The starting design is a 93-residue minibinder that lays two helices against its target, a cation transporter sequence from Halomonadaceae that may be a single domain of the protein. All structures and binding effects described here come from computation, and none has been measured.

Target sequence: MELQQLRRAVREQADLEIHVVRHTGSQLYQVECLPTDGESQLLRRSGKPKLYRSLDAAEDDLRQAGVHRAWLVHQVPNDEVVGRPPNYHHPLTSRIPLSF

Starting design: NNFYYYLYIMAQAFAEFIIEELNDLIDKIEYYLENKDELSEFKIKRIERRFKILEEEFEKQHRKFPIPIFIVYRYYALKREFKIKIKKLRKLL

In silico complex, binder last:
């Protein structure tokens, strides 16, 4: 999803969930858009995933698109841990509520 | 027992994630202390809002899961540093 399309997507999809993702060992953030129906998409600029050097920069773009809440998500570096029990609950979610 | 080991790893990772965000927030205060012309009430309030959320999330995590003591000590050191530096920053306005 291109950044210029985000404002329209936010207006048209009331249930669009927005994640700001920070990768372990970096100070870079990406924005992931999670529709209720369909696959998640990275926010892009000129066909490439847009990288933000600060959380404030990501929030500023999101605010301009009409997004005022999101989740800050940490991407865990070791996803190779296998054997999560089927009744394993929350909390894999390493997410912080953002309001801006 | 892989399940409990996994829980400890994830709880520690989330606590460390919050610590990273707290460090970045303190670095931002230090930037504004050296670049006063870029400071505004909006920017201070944004920093304070961010700190409040990070504080709430760390303390919520600590109530739910054991967090290694060196991370807890680091959190309280950063919390104290924030309180000192944010007051210093507000005096510049």

On the binder's first helix, F14 and F17 cover a strand surface around the target's L72, H74 and I96, while E20, E21 and D24 pair with the target's R22. On the second helix, R46 and R50 face an acidic target helix carrying D56, E59 and D60, and I53 and E57 rest by the target's P97. Each candidate is compared with the reference, the best design so far, and every replacement is in the binder.

R to Y at position 46 versus the reference: a large predicted advantage to the reference. The arginine forms salt bridges with the target's D56, E59 and D60, despite the like charge of R63 nearby. With tyrosine, the binder cannot be placed reliably. A neutral ring is probably a poor substitute for a flexible, positive side chain among these acids.

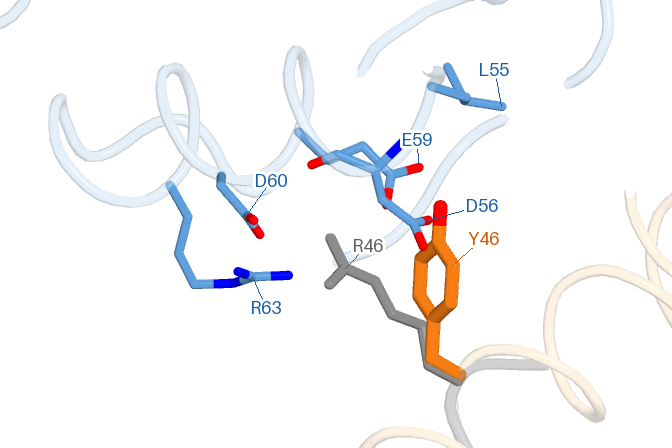
R to Y at position 46, overlaid on the reference pose, with the old side chain gray, the new one orange and target L55, D56, E59, D60 and R63 blue. Each close-up shows one of several predicted models, with close polar atoms joined by dashes; some don't hold up in repeat predictions, and the text doesn't count them.

If F to M at position 65 is introduced, the predicted verdict is no real change. Neither side chain keeps a lasting hold on the target from this loop, so there is little to gain or lose directly. The phenylalanine stays.

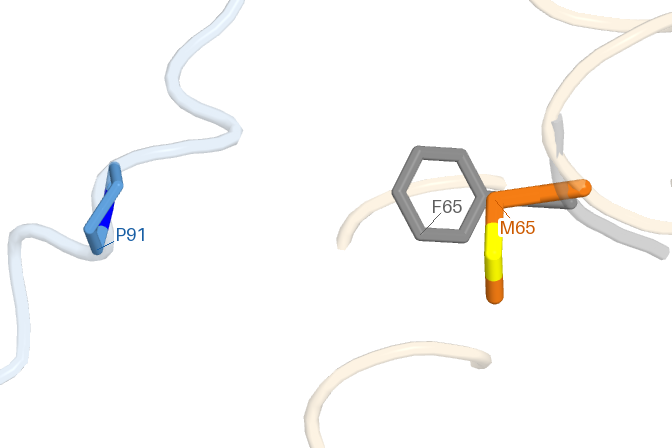
F to M at position 65, near target P91.

Binding is evaluated for F to L at position 65, which hurts it in the prediction. Leucine makes no consistent target contact either, although the binder's I18 now leans on the target's I96. The contacts do not explain why leucine fares worse than methionine, and the replacement is dropped.

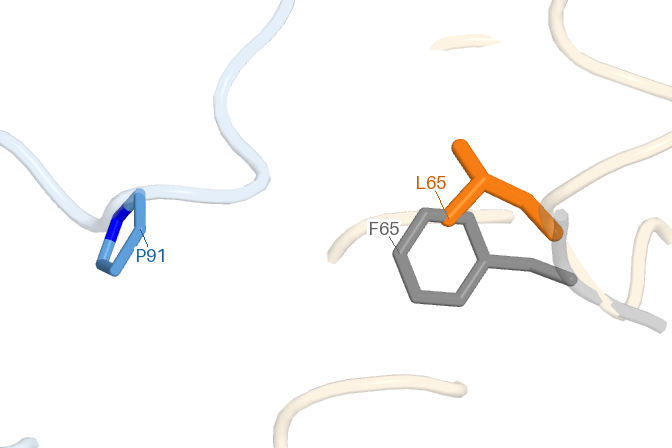
F to L at position 65, near target P91.

Predicted binding under R to T at position 50 is severely impaired. The arginine lies along the target's L55 and pairs with D56 and E59, whereas the threonine candidate has no trustworthy placement. Threonine is short, probably too short to reach those acids, and its branched shape is also less comfortable in a helix.

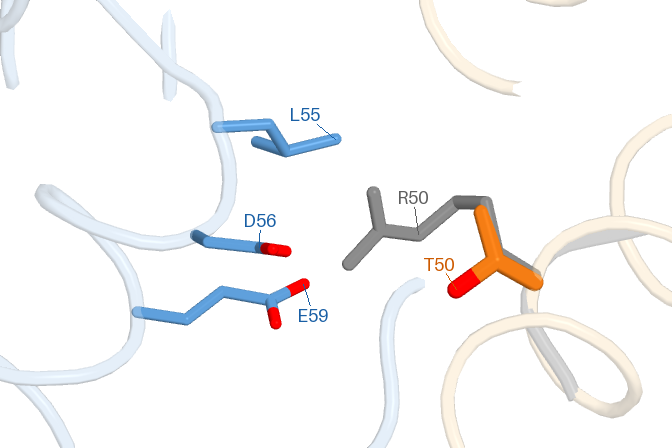
R to T at position 50, overlaid on the reference pose, with target L55, D56 and E59.

Upon E to S at position 57, the modelled complex forms more readily. Glutamate presses against the target's I96 and P97, while serine only grazes them. The likely benefit is that a charged group, which prefers water, no longer crowds a nonpolar surface. This candidate becomes the reference.

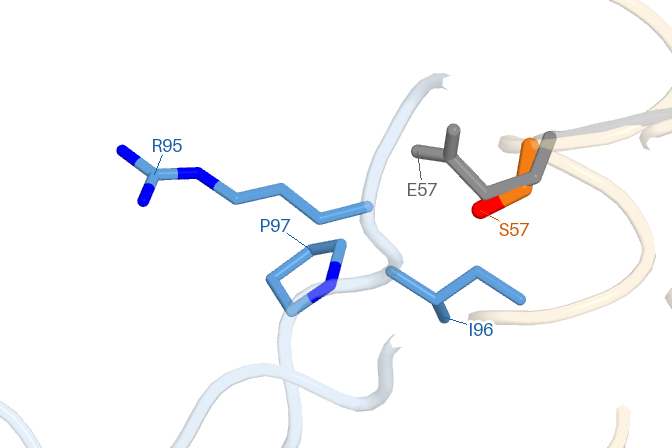
E to S at position 57, beside target R95, I96 and P97.

According to the prediction, the candidate with I to E at position 53 binds far worse than the reference. Isoleucine sits against the target's P97, and with glutamate no dependable arrangement of the complex emerges. One helical turn from position 57, this seems to be the same chemistry in reverse, with a charge brought up to a surface that cannot pair with it.

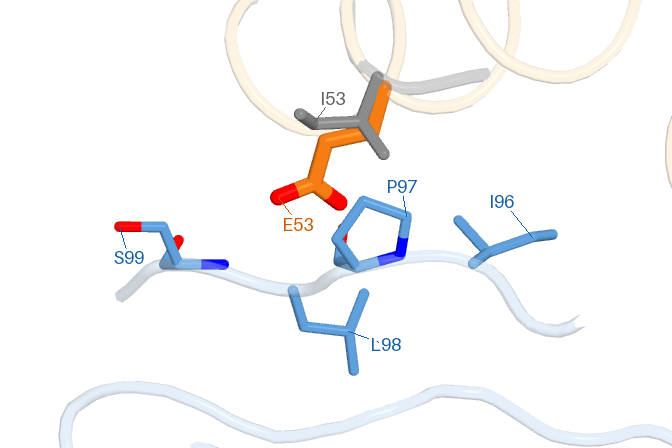
I to E at position 53, overlaid on the reference pose, with target I96, P97, L98 and S99.

R to K at position 49 versus the reference: a predicted tie. Arginine brushes the target's S99 and F100, while lysine settles against S99 and hydrogen bonds to its backbone. The binder's R46 also picks up contacts with the target's D56 and E59. These additions bring no clear benefit, so R49 remains.

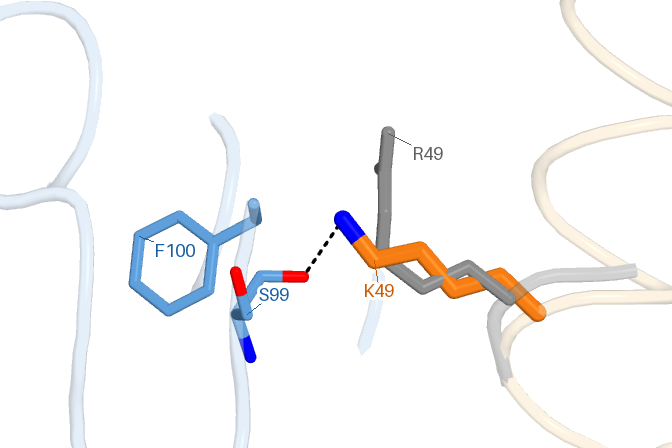
R to K at position 49, beside target S99 and F100.

If E to A at position 20 is introduced, binding is expected to stay about the same. In the current reference the glutamate only skims the target's R22, as does alanine, so little is given up. New contacts from the binder's F14 and F65 to the target's T93, and from S57 to the target's I96, do not tip the balance.

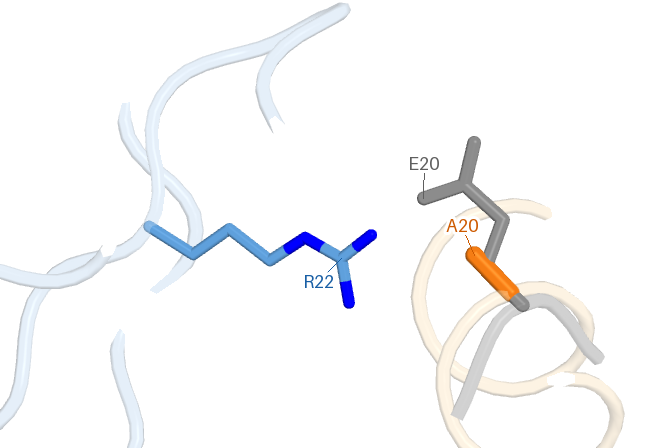
E to A at position 20, beside target R22.

Binding is evaluated for E to H at position 21, which is predicted to help. Histidine keeps the glutamate's hydrogen bond to the target's Y29 and its contact with L72, but gives up the salt bridge to R22. The binder's E20 now pairs with R22 while D24 lets go, and I53 and S57 gain contact with the target's L98 and I96, respectively.

A mostly neutral ring may suit the spot beside a leucine better than a charge does, though the shifts elsewhere could also contribute. H21 joins S57 in the reference.

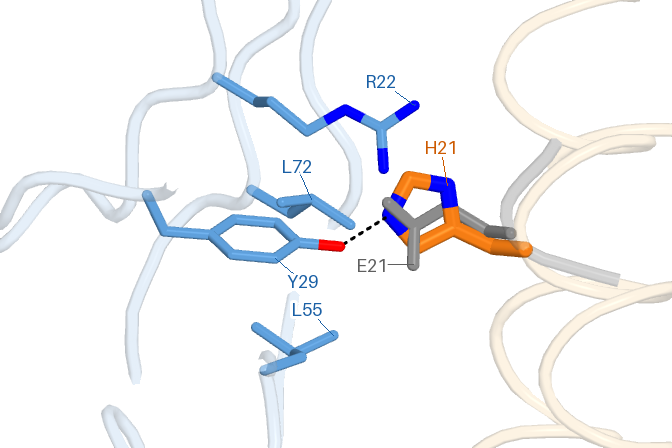
E to H at position 21, among target R22, Y29, L55 and L72.

Computed binding under A to S at position 13 is preserved. Alanine lightly touches the target's H74, and serine adds a hydrogen bond to it, alongside a few new contacts elsewhere. A hydroxyl must give up water to make such a bond, which may explain the even trade. Alanine is retained.

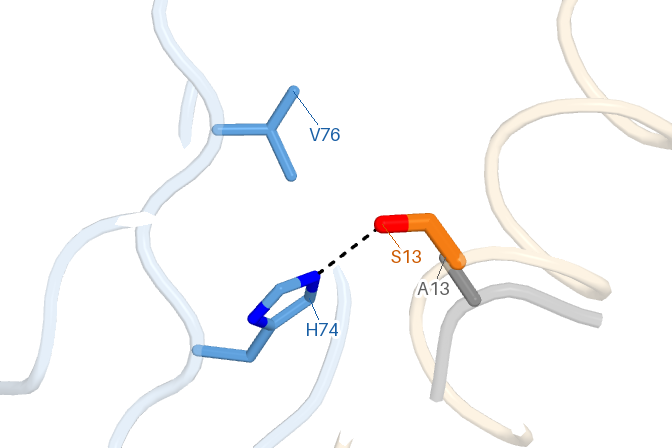
A to S at position 13, near target H74 and V76.

Upon F to L at position 3, the complex is predicted to form about as readily. Phenylalanine lies against the target's R84, whereas leucine meets Y88. This end of the first helix appears able to swap partners at little cost, and the reference is unchanged.

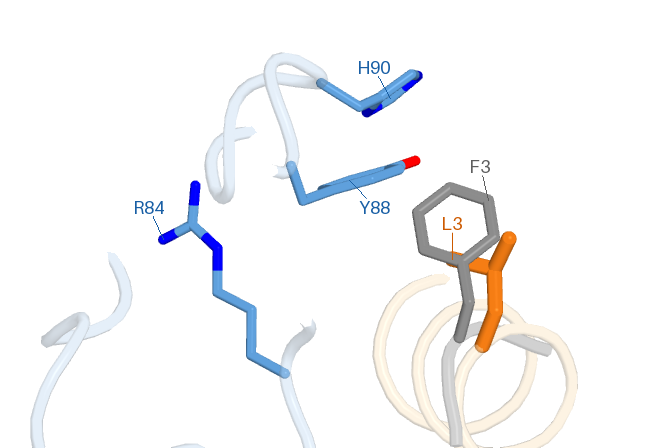
F to L at position 3, near target R84, Y88 and H90.

According to the prediction, I to K at position 18 makes the candidate bind far worse than the reference. Isoleucine has only a glancing contact with the target's I96, yet with lysine the binder finds no convincing position. The charge may intrude on the nonpolar patch next to the binder's F14 and F17, or disturb how its helices fit together. A light contact does not make a position free to change.

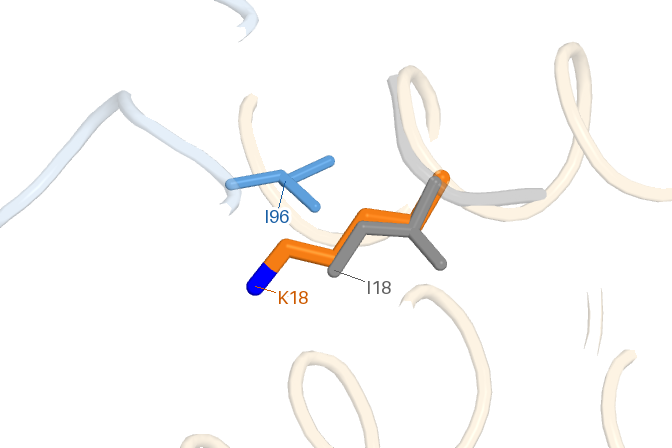
I to K at position 18, overlaid on the reference pose, with target I96.

R to Q at position 50 versus the reference: level in predicted binding. Glutamine exchanges the salt bridges to the target's D56 and E59 for hydrogen bonds to the same residues, and the binder's D24 pairs with the target's R22 again. Taken with the threonine result, this suggests that reach and hydrogen bond donation matter more here than charge itself. Arginine is kept.

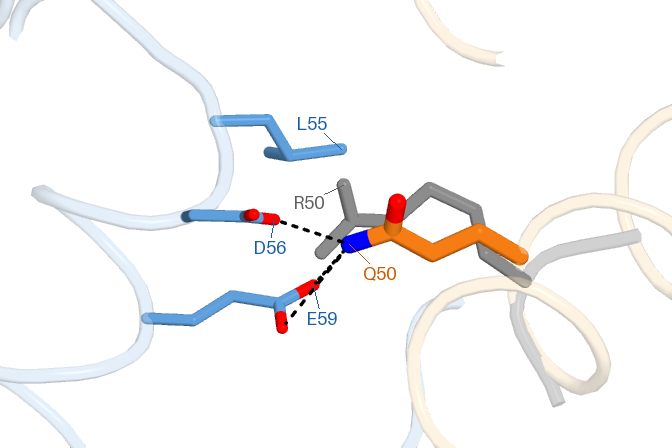
R to Q at position 50, facing target L55, D56 and E59.

If N to Q at position 23 is introduced, the computed verdict is essentially no change. Neither amide engages the target in any sustained way, and lengthening the side chain leaves the interface much as it is.

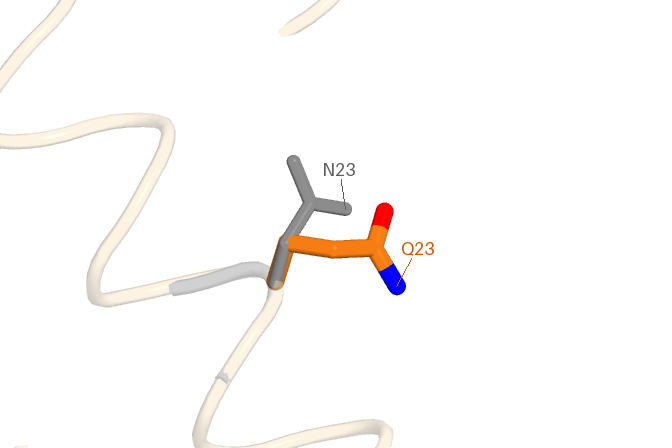
N to Q at position 23, with no target residue close enough to draw.

Binding is evaluated for I to A at position 53, which helps it in the model. Isoleucine by now rests on the target's L98, while alanine just grazes I96 and P97, and the binder's R49 loses its packing against the target's S99. Lighter contact does not readily explain a gain, but alanine favors helices and may let this one seat more comfortably. Unlike glutamate, it brings no charge. A53 is carried forward with H21 and S57.

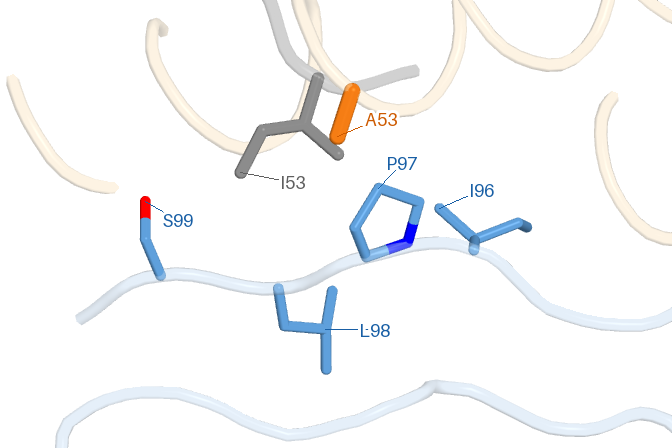
I to A at position 53, beside target I96, P97, L98 and S99.

Predicted binding under Y to F at position 6 is maintained. The tyrosine touches the target in the starting design but has no stable partner in the current reference. Phenylalanine reaches the target's E80, V81 and H90 with no clear gain, which suggests this region is peripheral. Y6 stays.

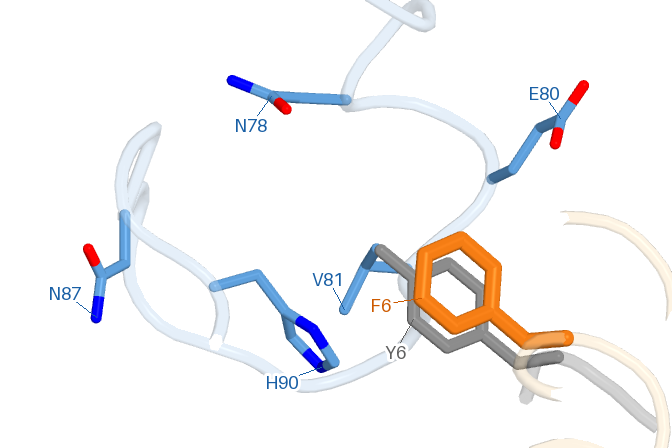
Y to F at position 6, near target N78, E80, V81, N87 and H90.

Upon A to Q at position 13, the modelled complex forms as readily as before. The longer side chain skims the target's V76 as well as H74, and the binder's Y6 meets the target's Y88. As with serine, the site seems to have room for a polar group without rewarding it.

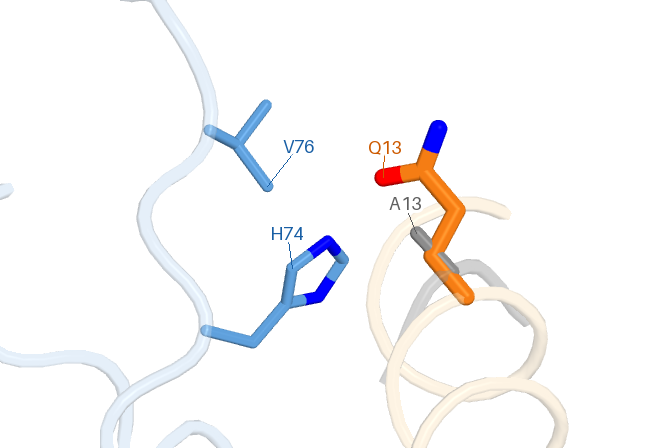
A to Q at position 13, near target H74 and V76.

According to the prediction, the candidate with K to L at position 28 binds much like the reference. The salt bridge to the target's D56 gives way to a faint touch, and a few contacts shift along the second helix. The binder's R46 and R50 also serve D56, which may make the lysine dispensable, though it is retained.

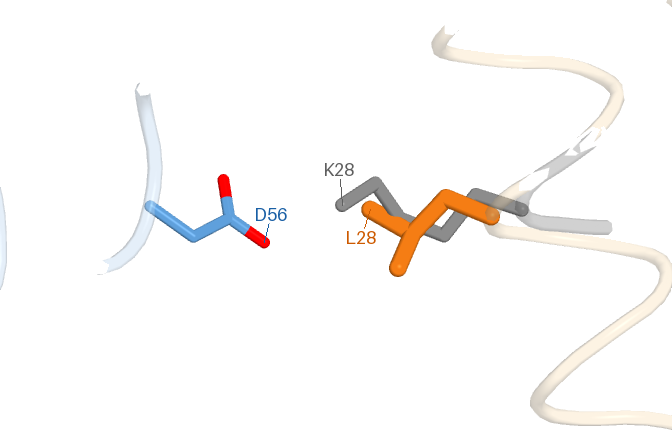
K to L at position 28, beside target D56.

K to V at position 64 versus the reference: a draw in the prediction. Neither residue holds on to the target from the end of the second helix, so removing the charge appears to matter little.

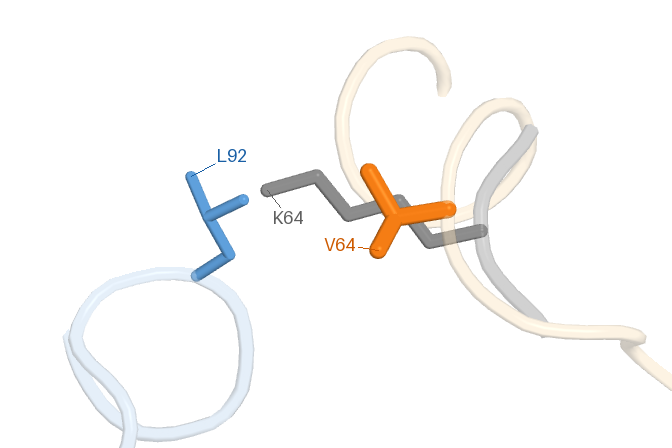
K to V at position 64, near target L92.

The best design overall carries E to H at position 21, I to A at position 53 and E to S at position 57. It is predicted to bind far better than the starting design, with a confidently modelled interface.

Final design: NNFYYYLYIMAQAFAEFIIEHLNDLIDKIEYYLENKDELSEFKIKRIERRFKALEESFEKQHRKFPIPIFIVYRYYALKREFKIKIKKLRKLL

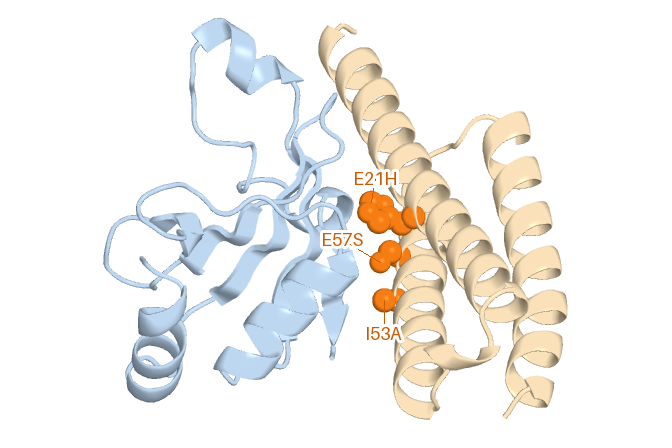
The final complex, with the target pale blue, the binder pale orange and the side chains that differ from the start as orange spheres.

The predictions favor a binder with a nonpolar center and polar groups that reach the target's acidic helix. In the modelled center, the binder's F14 covers the target's T93 through I96, F17 spans R22, L72 through H74 and I96, and M10 meets V76, although none of these binder positions is varied here. Beside them, histidine is preferred to glutamate at position 21, next to the target's Y29 and L72.

Facing the target's D56, E59 and D60, the predictions favor arginine over tyrosine at position 46, and a long hydrogen bond donor, arginine or glutamine, over threonine at position 50. Along the target's I96 and P97, they favor small, uncharged side chains: alanine at 53 and serine at 57. Charge near that patch, as with lysine at 18 or glutamate at 53 or 57, is best avoided, as is leucine at 65. Extra contacts from positions 6, 13 and 49 offer little predicted return.